User: The target is a glutaredoxin from Erysipelothrix: MTKIMMLTQDNCPKCMALKNYLELGLRNKYAEHIEVVKREDDPERFKSIALEHGIMATPVLIGGGEVLVDTNPSKVNAFFEKII

The starting binder is a nanobody: EVQLVESGGGLVQPGGSLRLSCAASGVTVSTYSQGWFRQAPGKGREFVATHVLLKDSSRTNYADSVKGRFTISRDNAGNSVYLQMNSLRAEDTAVYYCLFLNIDDPDSSRFKSYWGQGTQVTVSS

The predicted pose of the binder on its target:
Amino acid sequence: MTKIMMLTQDNCPKCMALKNYLELGLRNKYAEHIEVVKREDDPERFKSIALEHGIMATPVLIGGGEVLVDTNPSKVNAFFEKII
Amino acid sequence: EVQLVESGGGLVQPGGSLRLSCAASGVTVSTYSQGWFRQAPGKGREFVATHVLLKDSSRTNYADSVKGRFTISRDNAGNSVYLQMNSLRAEDTAVYYCLFLNIDDPDSSRFKSYWGQGTQVTVSS
């Protein structure tokens, strides 16, 4: 099963917006494809992934050899449709 | 003002060695994690080596393509990070960039990150 990493954190309005879109807008269509890496839950793993991919902000989606930084609904849909 | 200055690039034959340096001011190797990345013509930027600062330790990681050949290191006194590149191959040809990253502020979703301007490495017979 193809997995997409979602780097996320608390105190992040865009992270909340992405979470809401994935759960409510998409009705969890891709939930089993998503591995959530939350900064507060696993800070060492989060930091290693962020550094390895040169991540400058949350949230991001990582998968299929690509990183999606601008997580608006249209780009999120395209990202999953390309990879899944 | 933050400045990252890469140096040490050049033209080298396959099998040769180079040592890249990234001298930092305005940020420190003791508070920012460091990384080396490279970008070949027509390709995306890819990770090469990282030195991740953890709470009580640090960890180095390498891309599979460079393991055993490249070594990341640092000099706290000189506030610099290095990439020793041995057994160079044509596919190592790229512009190499250093990155300093700090994600320690729990209230910020935008990290403190800085990139160098890059140094060219060309491996050609």

Where do they meet?

Model: The nanobody's CDR1, CDR2 and framework face the target's helical stretch from E44 to E52. CDR3 also reaches the target's loops at Q9 to C12, R39 and I55 to T58. Numbering runs sequentially along each chain, without an antibody scheme. All structures and binding changes here are computed, not measured.

User: The first step makes two replacements, S33D and P106Y. In CDR1, S33 rests against the target's L51, while P106 in CDR3 only grazes the target. Is this favourable for binding?

Model: No, it is predicted to be unfavourable, so the start remains the baseline. D33 forms a salt bridge with the target's K47, and Y106 meets its R39 and E40, but the binder's F37, V52 and L101 lose some packing. That may outweigh the gains, though neither replacement is isolated.

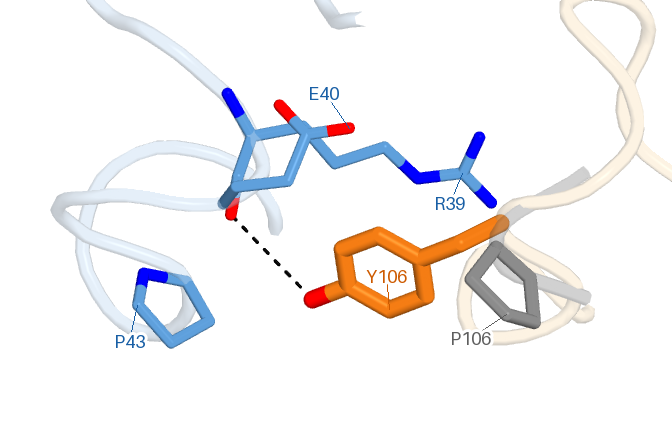
P106Y near the target's R39, E40 and P43, with the old side chain gray, the new one orange and target residues blue. Only one of the repeated predictions is pictured each time, with dashes for its possible hydrogen bonds; the discussion ignores those that don't recur across predictions.

User: Take S108A with S109T in CDR3. The S108 backbone hydrogen-bonds to the target's Q9 and R39. S109 touches its Q9 and C12 and pairs backbones with T58. Does the pair improve, impair or maintain binding?

Model: It likely maintains binding, and the baseline stays. Both new residues keep the same contacts. The hydrogen bonds use the binder's backbone, which probably explains why these modest side-chain changes are tolerated.

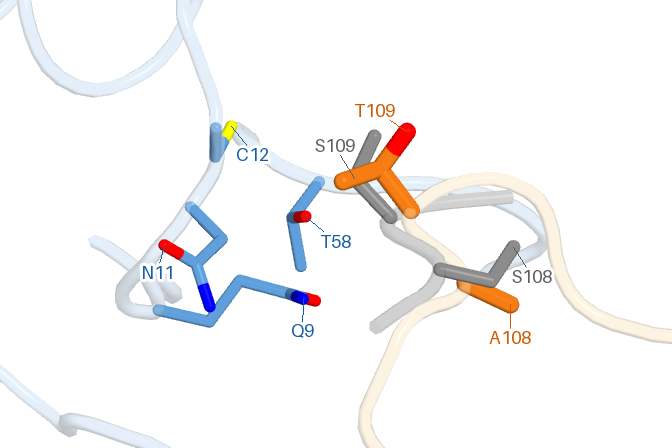
S108A and S109T with the target's Q9, N11, C12 and T58.

User: Assess whether L53K with R110H damages binding. In CDR2, the L53 backbone bonds to the target's K47, and in CDR3, R110 lies against its A57.

Model: It doesn't; predicted binding is stable, and the pair is not kept. K53 and H110 preserve those contacts, suggesting that neither depends on the original side chain.

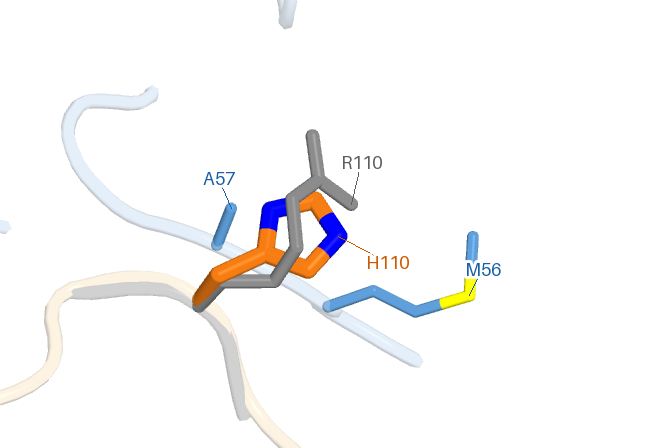
R110H beside the target's M56 and A57.

User: L54 in CDR2 leans on the target's E44. Compared with the baseline, does L54M improve binding?

Model: No, modelled binding is on a par, so L54 stays. Methionine also touches E44 and seems an equivalent hydrophobic partner, although the binder's S109 loses contact with the target's Q9.

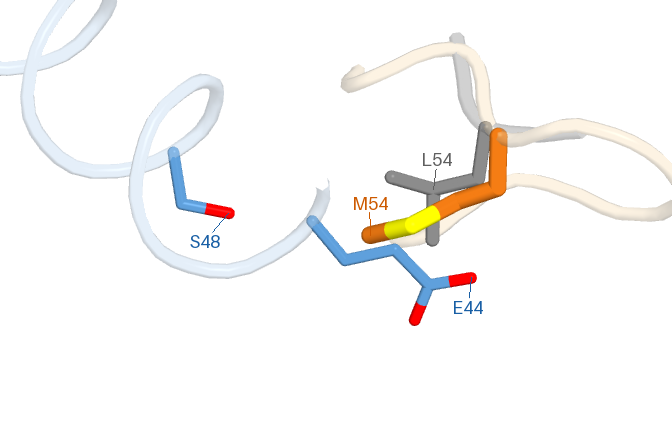
L54M near the target's E44 and S48.

User: What would you anticipate from S33V with S109T? S33 touches the target's L51, and S109 its Q9, C12 and T58.

Model: A large predicted decline, so both are dropped. No reliable binding arrangement emerges, leaving no contacts to interpret. S109T is tolerated alongside S108A, which casts suspicion on the branched V33 without proving it responsible.

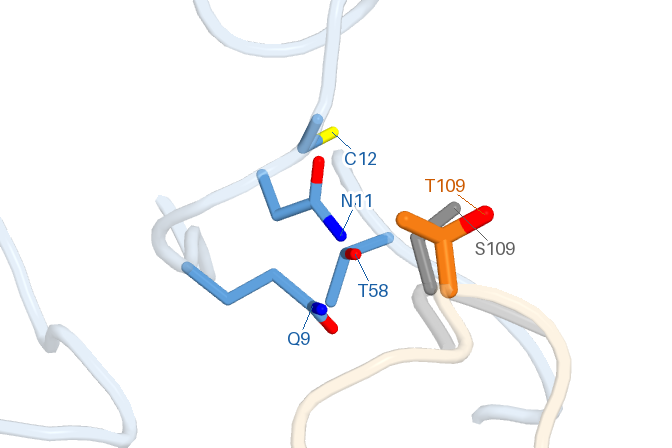
S109T with the target's Q9, N11, C12 and T58.

User: Is S108T alone a favourable change? The serine holds the target's Q9 and R39 through its backbone.

Model: No, the prediction is unfavourable, and serine stays. The same hydrogen bonds persist, so the contacts don't explain the loss. Since alanine is tolerated here, the loop may need a small, unbranched residue to hold its shape.

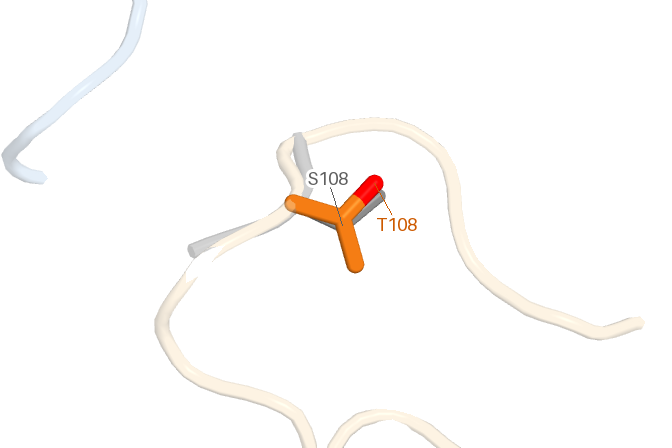
S108T, with no target residue close enough to be drawn.

User: Estimate the effect of S33E, replacing the serine that sits against the target's L51.

Model: It likely impairs binding and is not kept. E33 still touches L51 and adds a salt bridge to the target's K47. New contacts appear elsewhere too, but the binder's L99 and L101 come away from the target's L51 and A50, respectively. Together with the aspartate and valine results, this suggests that anything bigger than serine disturbs the hydrophobic packing nearby.

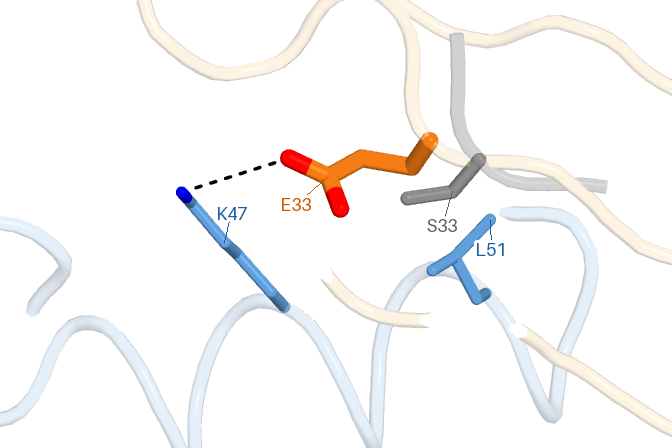
S33E beside the target's K47 and L51.

User: Does H51V with I103W damage binding? H51 in CDR2 just brushes the target's L51. I103 in CDR3 nestles against its F46 and K47, with a backbone bond to R39.

Model: It does; predicted binding suffers badly, and the baseline stands. The complex cannot be modelled with confidence. Tryptophan may be too bulky for the space, but H51V could also unsettle the nanobody itself.

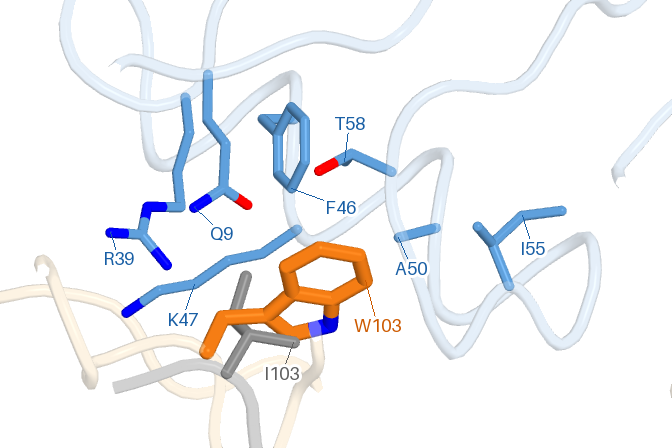
I103W among the target's Q9, R39, F46, K47, A50, I55 and T58.

User: In CDR3, D107 hydrogen-bonds to the target's N11, and S109 meets its Q9, C12 and T58. Does D107S with S109K improve on the baseline?

Model: No, modelled binding declines sharply, and neither is kept. There is no trustworthy placement on the target. A long, charged lysine might not fit where serine and threonine do, though D107S may contribute.

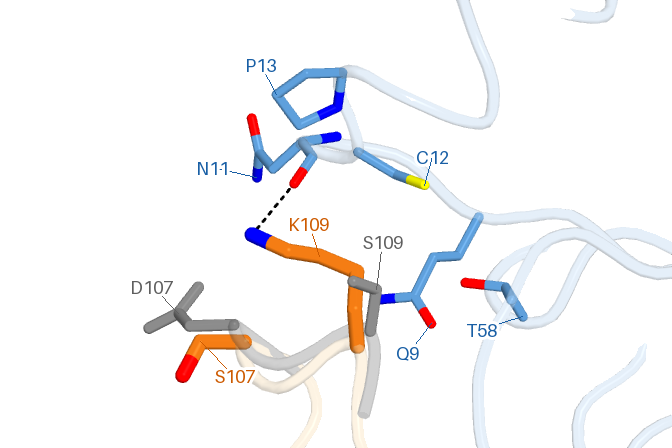
D107S and S109K near the target's Q9, N11, C12, P13 and T58.

User: What would you expect from T31D with D107R? T31 in CDR1 has no lasting target contact, and D107 has that hydrogen bond to the target's N11.

Model: A predicted improvement, and this becomes the baseline. D31 makes no steady contact either, and R107 only skims N11, so the original hydrogen bond appears dispensable. The contacts don't account for the gain, and neither replacement can be credited alone.

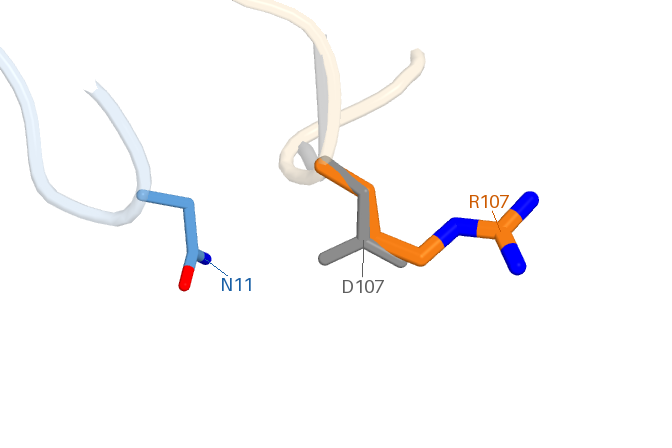
D107R beside the target's N11.

User: On this baseline, is L54M favourable? The leucine still rests on the target's E44.

Model: It is predicted to be neutral, so leucine stays. M54 keeps the E44 contact. Getting the same result in both backgrounds suggests that this spot has little preference between the two side chains.

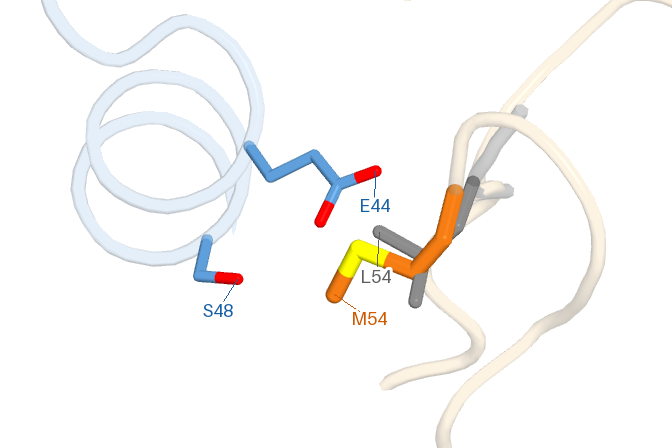
L54M with the target's E44 and S48.

User: Estimate how I103Y with S109I affects binding. I103 contacts the target's R39, F46 and K47, and S109 now contacts its C12 and T58.

Model: It likely impairs binding, and the baseline holds. Y103 hydrogen-bonds to the target's backbone at A50, L51 and I55 but leaves F46, while I109 adds contact with Q9. The binder's L99, L101 and F111 lose packing, and its R110 approaches the target's similarly charged K14. As with tryptophan, a large ring at 103 may crowd its neighbours, although I109 could share the blame.

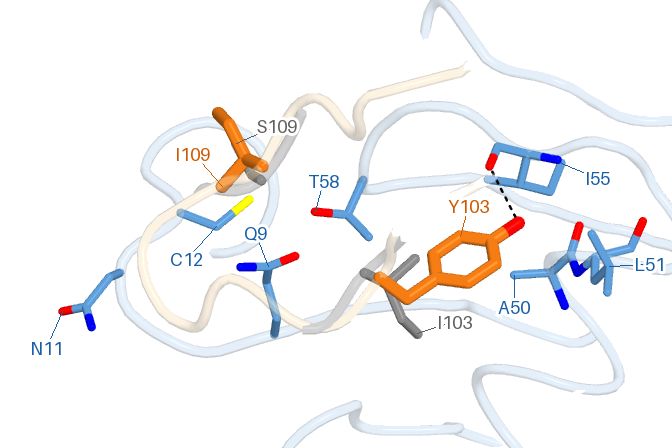
I103Y and S109I with the target's Q9, N11, C12, A50, L51, I55 and T58.

User: Assess whether T50V with I103M harms binding. T50 in CDR2 lies against the target's L51, and I103 meets its R39, F46 and K47.

Model: It doesn't; predicted binding improves, and both join the baseline. V50 touches the target's L51 and E52, and M103 keeps isoleucine's contacts while reaching A50. In the framework, F37 gains the target's H53 and N61 hydrogen-bonds to its E52, although the binder's L53, L99 and L101 lose contacts. Swapping threonine's hydroxyl for a methyl plausibly suits the neighbouring leucine, and flexible methionine may fit where rings struggle. Their separate contributions are unknown.

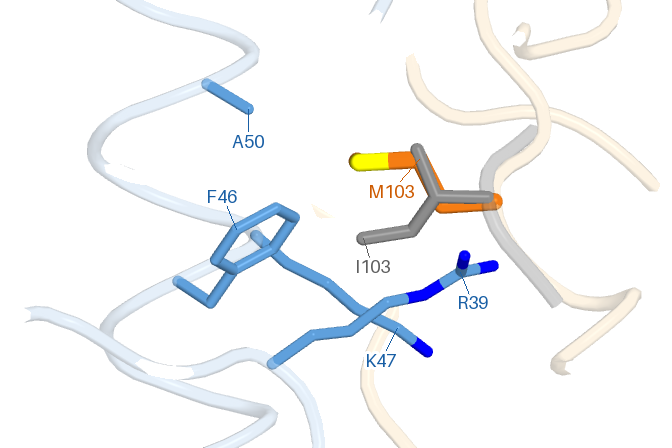
I103M among the target's R39, F46, K47 and A50.

User: V52 in CDR2 sits against the target's K47, S48 and L51. Compared with the baseline, does V52L improve binding?

Model: Yes, computed binding improves, and L52 is carried forward. It touches the same residues, so the longer hydrophobic side chain probably fills the space against the helix more snugly.

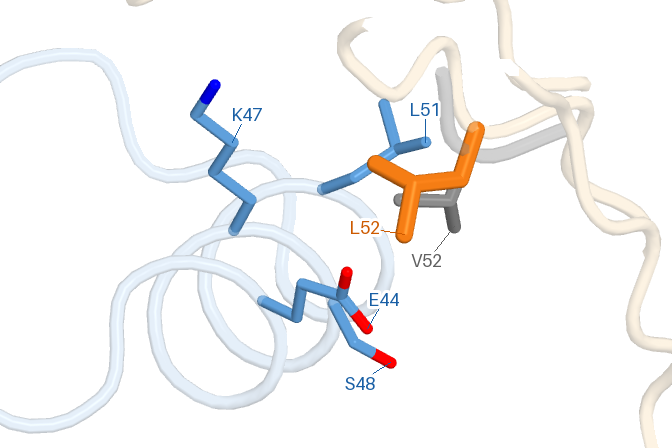
V52L with the target's E44, K47, S48 and L51.

User: In the baseline, S113 in CDR3 touches the target's M56. What would you anticipate from S113R?

Model: A decline in predicted binding, so serine stays. R113 still touches M56, and the binder's P106 gains backbone bonds to the target's N11 and R39. However, the binder's F37 loses the target's H53, and M103 loses A50. The larger side chain may nudge the nanobody out of its close fit.

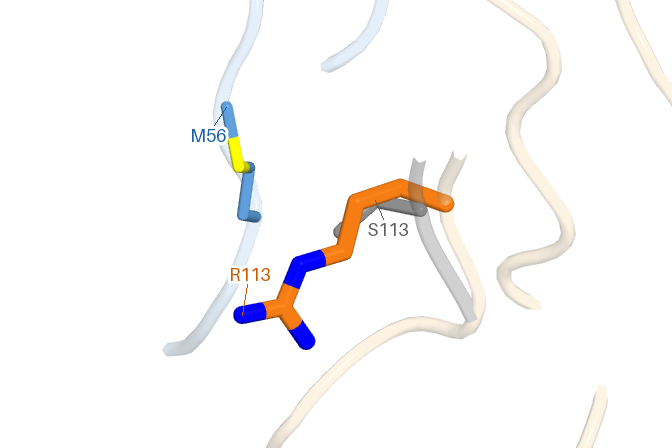
S113R beside the target's M56.

User: Is S108N with S113I favourable? S108 has its backbone bonds to the target's Q9 and R39, and S113 rests on its M56.

Model: No, it is predicted to be strongly unfavourable, and both are dropped. N108 keeps the R39 bond but loses Q9, while I113 touches the target's G54 and M56. The binder's L53 and L101 regain contacts, but its F37 loses the target's G54, and M103 loses A50. Both positions also fare worse when enlarged alone, so either could be responsible.

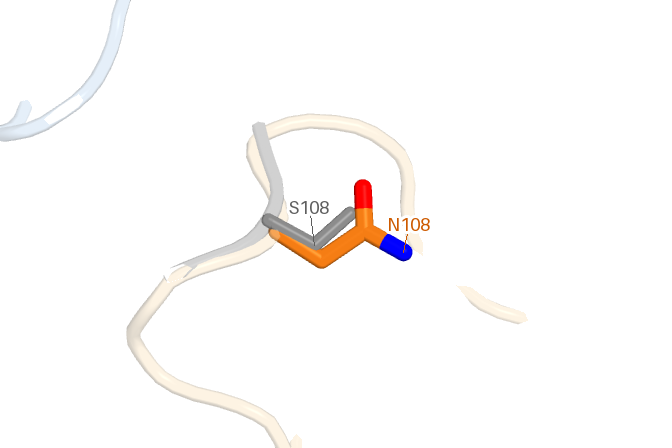
S108N, with no target residue near enough to be drawn.

User: Which design is best overall?

Model: The one carrying T31D, T50V, V52L, I103M and D107R. It is predicted to bind far better than the start, with a confidently modelled interface.

Its sequence is: EVQLVESGGGLVQPGGSLRLSCAASGVTVSDYSQGWFRQAPGKGREFVAVHLLLKDSSRTNYADSVKGRFTISRDNAGNSVYLQMNSLRAEDTAVYYCLFLNMDDPRSSRFKSYWGQGTQVTVSS

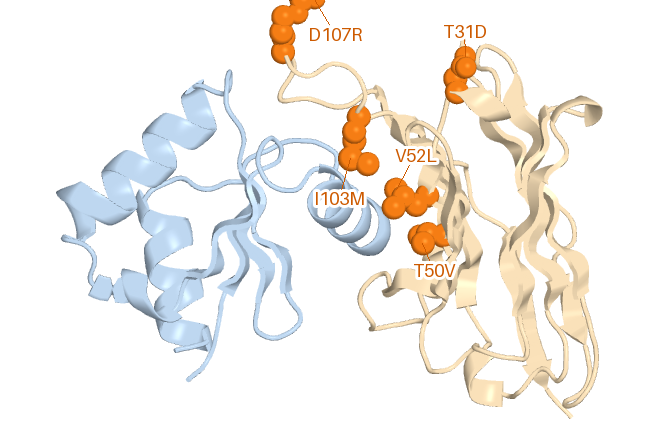
The whole final complex, with the target pale blue, the binder pale orange and side chains that differ from the start as orange spheres.

User: What does this target want from a binder?

Model: The predictions favour close hydrophobic packing on the target's helix from K47 to E52, especially around L51. The binder supplies this through V50, L52, L101 and flexible M103, with framework F37 and F47 against the target's E52. Leucine at 52 is the only gain traced to a single replacement. D31 with R107 is also favoured, for unclear reasons.

Along the target's loops, the binder's backbone does much of the work: 103, 105 and 108 bond to R39, 108 also to Q9, 109 to T58, and 111 to M56. The binder's F111, never varied, lays its ring against the target's F46, I55, M56 and A57. Binder positions 53, 54 and 110 tolerate the replacements tried.

The predictions favour small residues at the binder's 33, 108, 109 and 113. They discourage acidic or larger side chains at 33 and, less certainly because those replacements come in pairs, large rings at 103 and bulk at 109. Above all, they argue against gaining a salt bridge or hydrogen bond at the expense of the surrounding packing.